The target is an NlpC/P60 family protein from unclassified Caudoviricetes, possibly just one domain of it.

Target sequence: MKAEDYINSVIGKPWAICAEGPEEFDCWGLVLDSFRKLDGIELPQVTSYTNELNSKGASGAEAIKSGSYIKCEPHDGAIMAAFFEDKFVHTGRCLCGGVVHATSGLSVRFDKYRVINATNQRVEYFKYAPNTAS

Starting minibinder sequence: SLDELEAEADRLLDRLVAKPKEYMEKSPEAFEKYKAAAQALTTFLFQIKRQPDPEESARNAIREAKSVLQ

Structure prediction before any mutation:
Amino acid sequence: MKAEDYINSVIGKPWAICAEGPEEFDCWGLVLDSFRKLDGIELPQVTSYTNELNSKGASGAEAIKSGSYIKCEPHDGAIMAAFFEDKFVHTGRCLCGGVVHATSGLSVRFDKYRVINATNQRVEYFKYAPNTAS
Amino acid sequence: SLDELEAEADRLLDRLVAKPKEYMEKSPEAFEKYKAAAQALTTFLFQIKRQPDPEESARNAIREAKSVLQ
């Protein structure tokens, strides 16, 4: 499946808490679905988080902290993480020069990197980089 | 053409996002208008074709961005 086809398949679908598709997504659930559909990868599940964020958002925050991800520049395949006052508040998948993401109260949309960076207090990008023995 | 409107939207977007803190610090209302205008200009690749009249939607996004820049 091509990245453009994936984006076209999810654009406009509604946000729902703890949803991972195919008809509804939350922010982290969309990232999980994109890795399954585009990469054939099931991202690691996390076992603990607080209820201060929605449950998928809390799982995303904890996954990024766990060290399977390396901070990077924005690129196709990366994960976008947005922070407000140092709290993880939003995430999306980097594809086609921007971010596809699901926001509470909205539907899935695509925004170019420069819009993402300009409309959030702080944005960081991560690549999934599990440790391997060679 | 829609291609020409997209090129104009891309140039306006560069102007709009050049100094985001100016809009963040004005007022919550000004920042919301700024965000809406920026998001409207970025939707051409995937979202514009879902509109009943893509060229009119593009012209409206451009008009709104110009209003924010003034």
């Amino acid at each position: 499946m091509k990245a453009e086809d994936y984006i076209n398949s999810v654009i406009g679908k509604p946000w729902a808490i703890c949803a991972e598709g195919p008809e509804e997504f939350d922010c982290w659930g969309l990232v999980l679905d994109s890795f399954r559909k585009l990469d054939g990868i099931e991202l690691p599940q996390v076992t603990s988080y607080t209820n201060e964020l929605n449950s998928k958002g809390a799982s995303g925050a904890e996954a990024i902290k766990s060290g399977s991800y390396i901070k990077c520049e924005p690129h196709d395949g990366a994960i976008m993480a947005a922070f407000f006052e140092d709290k993880f508040v939003h995430t999306g998948r980097c594809l086609c020069g921007g971010v596809v993401h699901a926001t509470s109260g909205l539907s899935v949309r695509f925004d170019k990197y420069r819009v993402i960076n300009a409309t959030n207090q702080r944005v960081e990008y991560f690549k999934y980089a599990p440790n391997t023995a060679s | 053409s829609l291609d020409e409107l997209e090129a104009e939207a891309d140039r306006l977007l560069d102007r709009l996002v050049a100094k985001p803190k100016e809009y963040m610090e004005k007022s919550p209302e000004a920042f919301e208008k700024y965000k809406a205008a920026a998001q409207a200009l970025t939707t051409f690749l995937f979202q514009i074709k879902r509109q009943p009249d893509p060229e009119e939607s593009a012209r409206n996004a451009i008009r709104e961005a110009k209003s924010v820049l003034q």

All structures and binding outcomes here come from computation, and none has been measured.

The first mutant changes the binder at D10->F, L13->T and K35->R, and is predicted to bind far worse than the starting design, which remains the incumbent. In helix 1, D10 forms salt bridges with target K112 and R114, while L13 lies against target R114 and V115. K35, in helix 2, touches target T119. The mutant cannot be placed reliably. Losing an acid and a hydrophobic contact near the same arginine may explain this, though the changes are not separated.

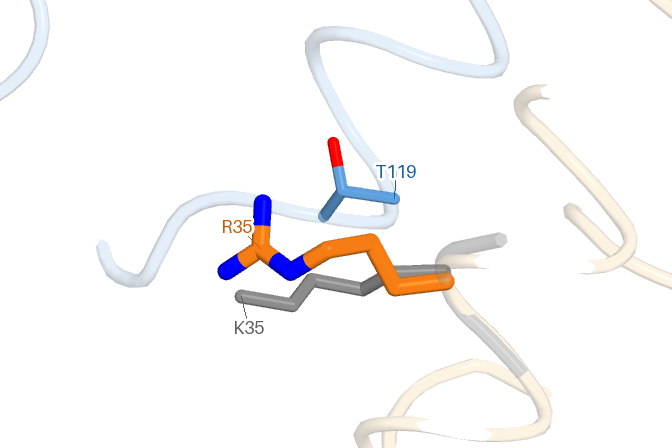
K35->R near target T119, overlaid on the incumbent's pose, with the old side chain gray, the new one orange and target residues blue. Dashes in these pictures mark polar contacts in a single prediction; a bond that most other predictions lack is treated as absent in the text.

With F46->M and K49->R in helix 2, predicted affinity is much lower. The F46 ring rests on a patch formed by target E4, I7, I11, C96 and F110, whereas K49 only grazes target N8. The mutant's binding mode is uncertain. Replacing a flat ring with a flexible chain is the likelier cause.

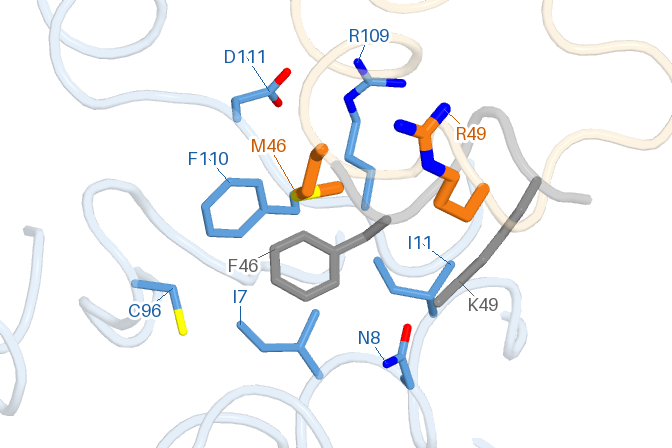
F46->M and K49->R overlaid on the incumbent's pose, near target I7, N8, I11, C96 and F110.

F46->L alone is predicted to be severely damaging. No dependable pose emerges, although leucine keeps the position hydrophobic. The target patch around I7, I11 and F110 appears to need the size and shape of the phenyl ring as well.

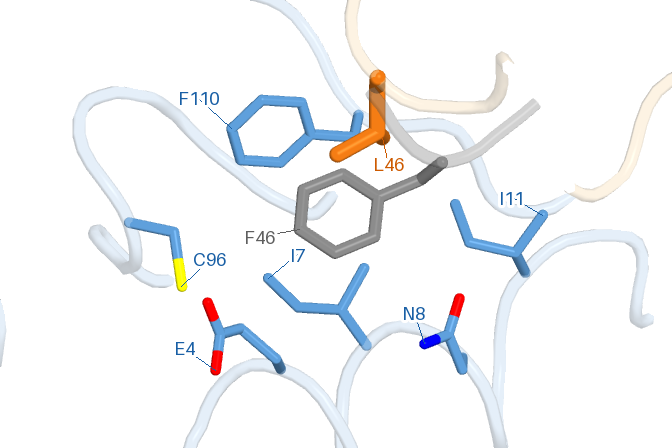
F46->L overlaid on the incumbent's pose, among target E4, I7, I11, C96 and F110.

The mutant carrying K35->M, F46->I and R50->Q is inferior by the score. It gives up the ring again, along with R50, which hydrogen bonds to the backbone of target N8 and I11. Its placement is too uncertain to show what the new side chains do, or why it suffers less than the leucine mutant.

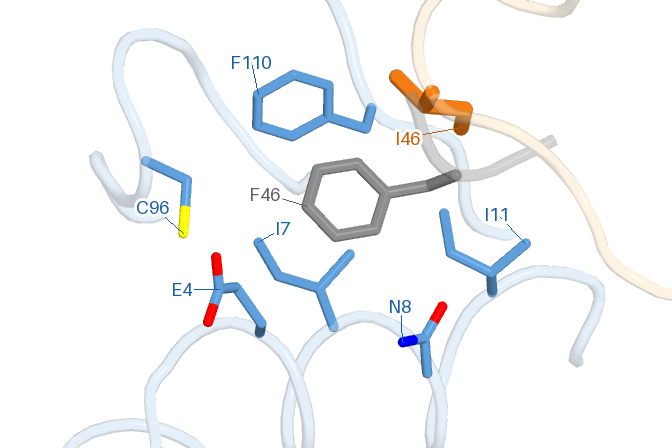
F46->I overlaid on the incumbent's pose, facing target I7, I11, C96 and F110.

T42->S is predicted to bind far better, and becomes the incumbent. In helix 2, threonine presses against target D111, K112 and V115 and hydrogen bonds to the K112 backbone. Serine keeps only the hydrogen bond. Meanwhile, binder T43 gains a backbone-to-backbone bond with target F110, L45 reaches target K112, and M24 reaches target Q121, although D10 loses its salt bridge to K112. Removing the methyl group probably lets the helix settle more snugly against the target strand.

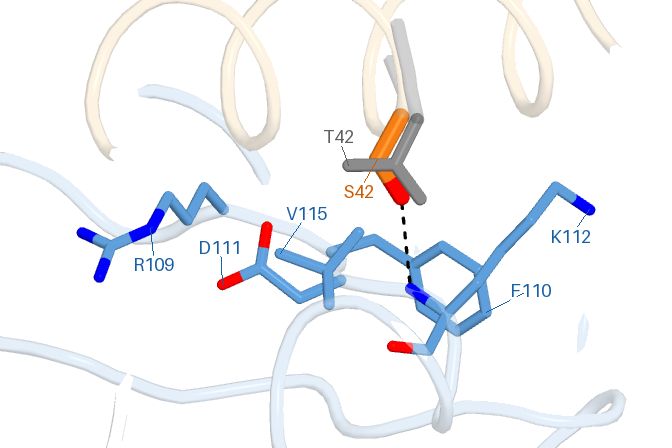
T42->S beside target F110, D111, K112 and V115.

Predicted affinity is far lower after V17->Q. This helix 1 valine sits against target R114, V115 and A118, and with glutamine the complex is no longer modelled with confidence. A longer, polar side chain probably fits poorly on this largely nonpolar stretch of target helix.

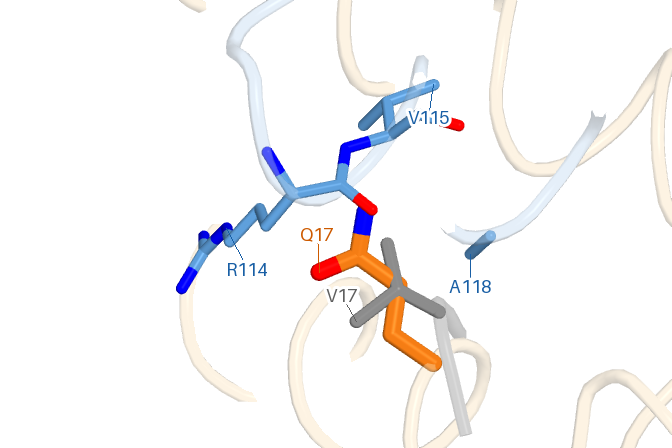
V17->Q opposite target R114, V115 and A118.

Together, D14->E, S42->M and R50->A are predicted to destabilize the complex greatly. The changes lengthen the acid paired with target R114, remove the hydroxyl that bonds to the target K112 backbone, and trim a side chain touching target N8. No trustworthy pose results. Crowding at binder position 42 is plausible, since even threonine seems too large there.

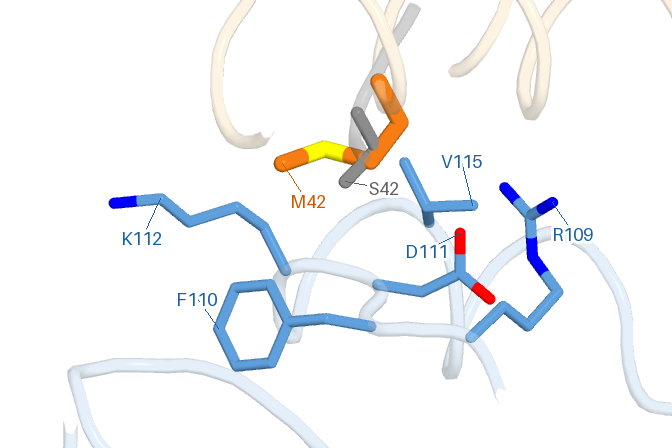
S42->M next to target F110, D111, K112 and V115.

T43->Y is far inferior by the score. This helix 2 threonine touches target I11 and hydrogen bonds to the backbone of target F110, with its own backbone taking part. Tyrosine merely brushes F110, and neighboring binder F46 loses target I11 while gaining C96. The ring seems too bulky for such a close approach to the strand.

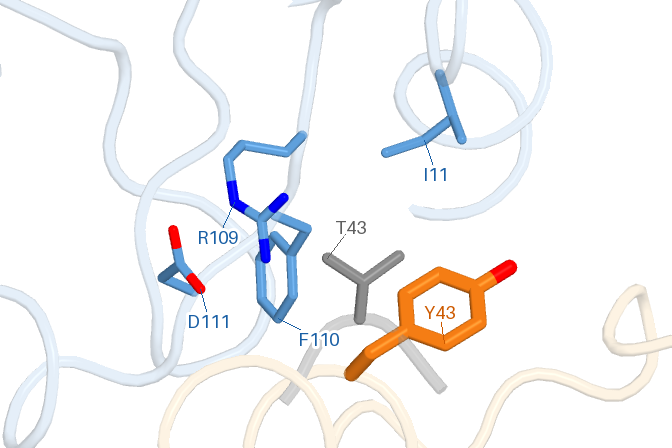
T43->Y by target I11, R109, F110 and D111.

The pair K21->I and L45->G is predicted to bind much worse. In helix 1, K21 touches target A118 and bonds to the N120 backbone, while L45 in helix 2 leans on target K112. Neither replacement keeps a consistent contact, and binder V17 and A38 both lose target V115. Glycine may also weaken the helix, but either change could be responsible.

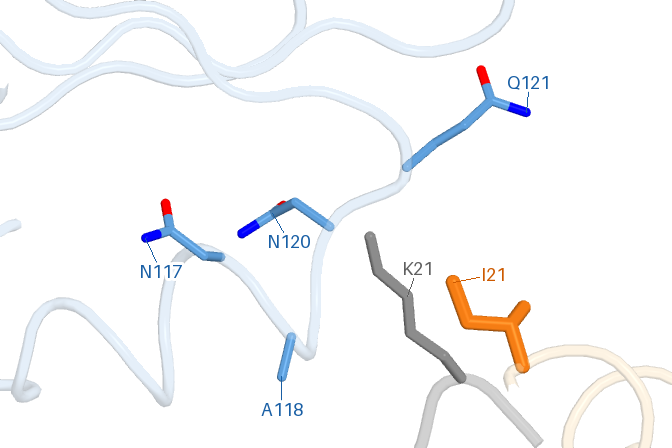
K21->I near target N117, A118, N120 and Q121.

D10->R, S42->M and F46->W are jointly predicted to be highly damaging. An arginine replaces the acid facing target R114, methionine removes the hydroxyl by target K112, and a larger ring takes the place of the one on target I7, I11 and F110. Charge repulsion and crowding are both possible, but the pose is too doubtful to distinguish them.

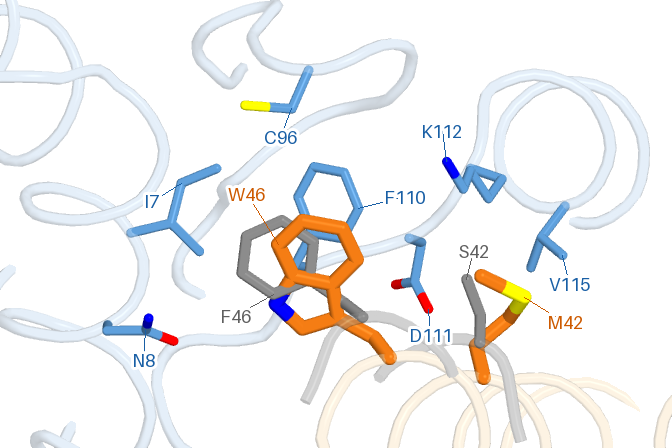
F46->W and S42->M beside target I7, C96, F110, K112 and V115.

For D10->N, F31->Y and F46->N, predicted affinity is lower. Binder N10 keeps a hydrogen bond to target R114 in place of the salt bridge. In helix 2, Y31 trades contact with target T119 for bonds to the A118 and N120 backbone, and N46 retains only target F110. The binder shifts, and S42 loses its bond to target K112. The new polar contacts apparently do not make up for these losses.

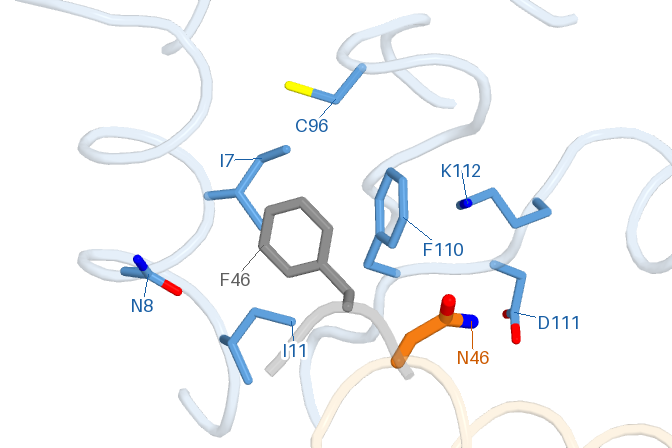
F46->N among target I7, I11, C96 and F110.

P20->A with A40->S is predicted to be tolerated, scoring about level with the incumbent, which is retained. Proline in helix 1 contacts target T119, whereas alanine only skims A118 and T119. Binder M24 moves from target Q121 to T119, perhaps compensating. Position 40, in helix 2, makes no lasting contact with either side chain.

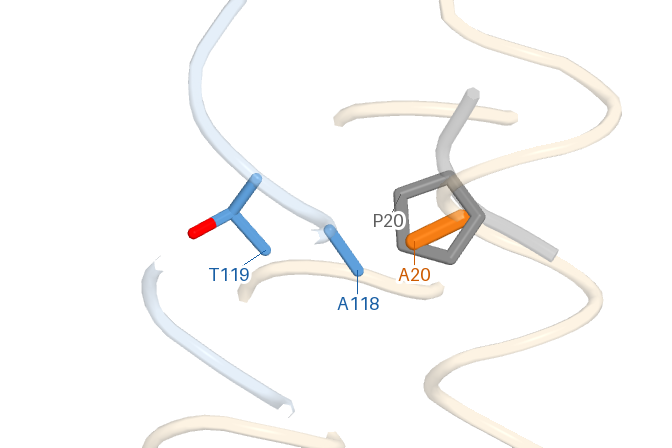
P20->A near target A118 and T119.

D14->N is predicted to bind worse. The salt bridge from helix 1 to target R114 becomes a neutral hydrogen bond. Because the two side chains are similar in size, the negative charge itself appears to matter.

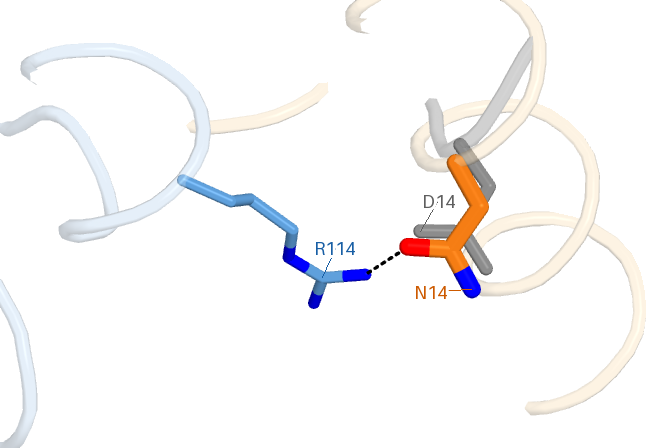
D14->N facing target R114.

A large destabilization is predicted for D14->K, Q47->F and R50->Y. Lysine puts a positive charge where aspartate pairs with target R114. In helix 2, aromatic rings replace Q47, which bonds to target N8 and touches I11, and R50, which also meets N8. The model finds no convincing arrangement. The charge reversal is a reasonable suspect, but the rings may contribute.

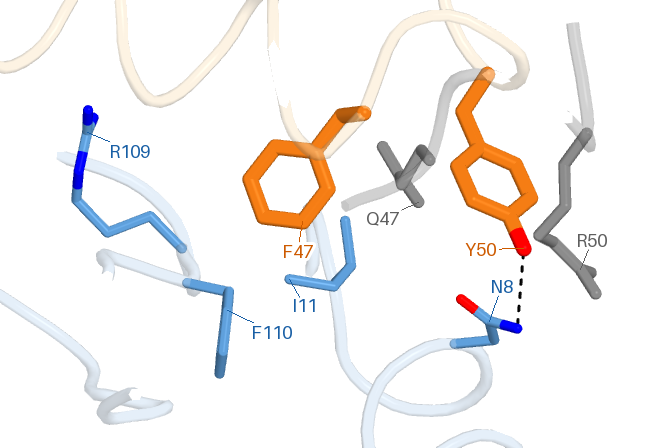
Q47->F and R50->Y near target N8, I11, R109 and F110.

L13->I is inferior by the score. Leucine spans target K112, R114 and V115, while isoleucine reaches only K112 and R114. Despite gains elsewhere, including a bond from binder S42 to the target F110 backbone, the lost V115 contact seems to count for more.

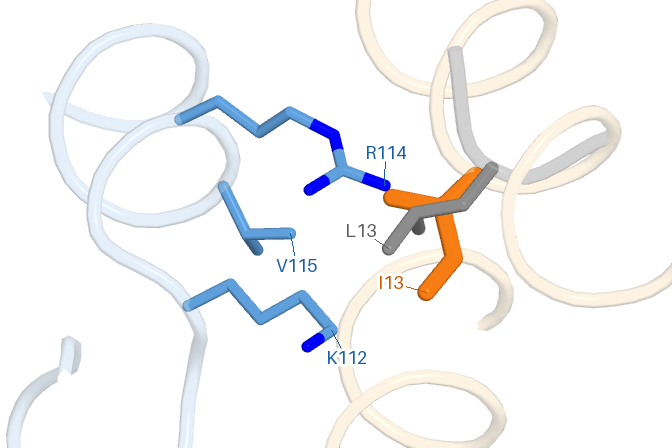
L13->I against target K112, R114 and V115.

M24->R with R59->K is predicted to be advantageous, and this mutant takes over as the incumbent. Methionine in helix 1 rests against target N120 and Q121. Arginine still touches N120 and adds hydrogen bonds to the A118 and N120 backbone, whose carbonyls at the end of a target helix should suit a positive donor. Binder S42 also gains a bond to target F110, and F46 regains target C96. Position 59, in helix 3, stays clear of the target, so R24 is the likelier source of the gain.

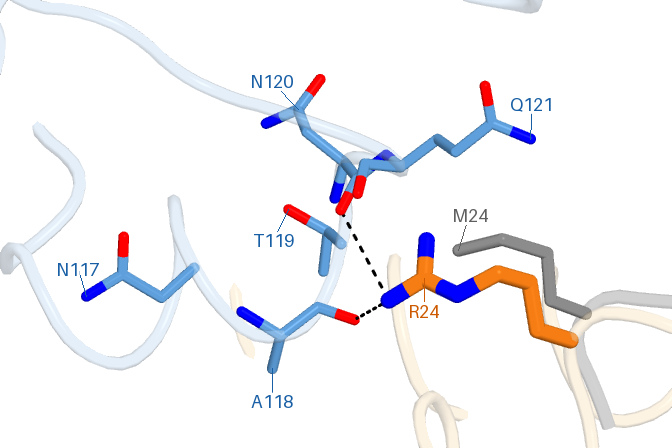
M24->R beside target A118, T119, N120 and Q121.

Predicted affinity is higher with A9->L, P20->V and A40->G, and all three pass into the incumbent. Valine covers target A118 as well as the T119 that proline touched. Binder D10 adds a backbone hydrogen bond with target R114 and F46 reaches target N8, while V17 loses target A118 and F31 loses target T119. Fuller nonpolar contact at position 20 may help, but positions 9 and 40, which do not engage the target, could act through the binder's fold.

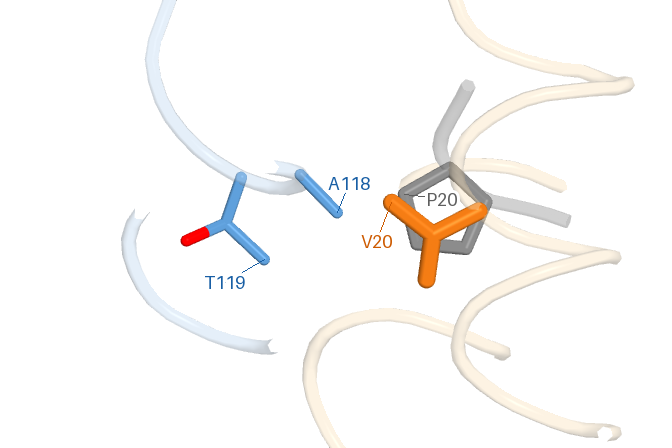
P20->V against target A118 and T119.

The mutant with L13->M, A38->L and Q47->M is predicted to bind far worse. Methionine at 13 keeps target R114 but loses K112 and V115. In helix 2, L38 still touches target V115 and M47 still touches target I11. Binder V17, however, comes away from target R114 and V115. The larger residue at 38 or a poorer fit at 13 may be displacing helix 1.

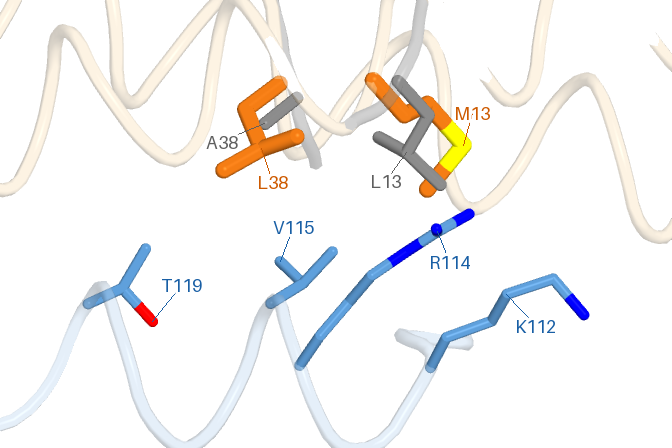
L13->M and A38->L around target K112, R114, V115 and T119.

The best design carries A9->L, P20->V, M24->R, A40->G, T42->S and R59->K. It is far superior to the start by the score, and its interface is predicted with confidence.

Final sequence: SLDELEAELDRLLDRLVAKVKEYREKSPEAFEKYKAAAQGLSTFLFQIKRQPDPEESAKNAIREAKSVLQ

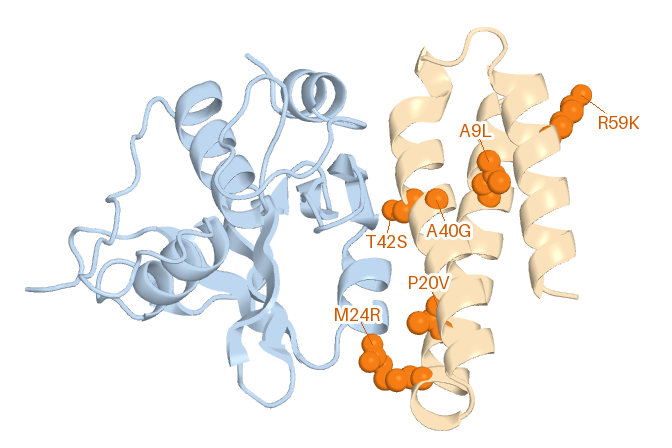
The whole final complex, with the target pale blue, the binder pale orange and the side chains that differ from the start as orange spheres.

The predictions favor a binder whose helix 2 lies close along the target strand from F110 to K112. That calls for serine at binder position 42 and threonine at 43, both hydrogen bonding to the target backbone, and for phenylalanine at 46 on the patch around target I7, I11, C96 and F110. Larger residues at 42 and 43 are best avoided, and every mutant replacing F46 is predicted to bind worse.

On helix 1, the predictions favor an acid at 14, and probably at 10, to pair with target R114, with leucine at 13 and valine at 17 against target R114 and V115. Neutralizing D14, reshaping L13 or putting glutamine at 17 lowers predicted affinity. Valine at 20 over target A118 and T119, and arginine at 24 bonding to the target A118 and N120 backbone, also look favorable, though each arrives with other changes. Evidence for keeping binder K21, A38, L45, Q47 and R50 likewise comes only from combined mutants.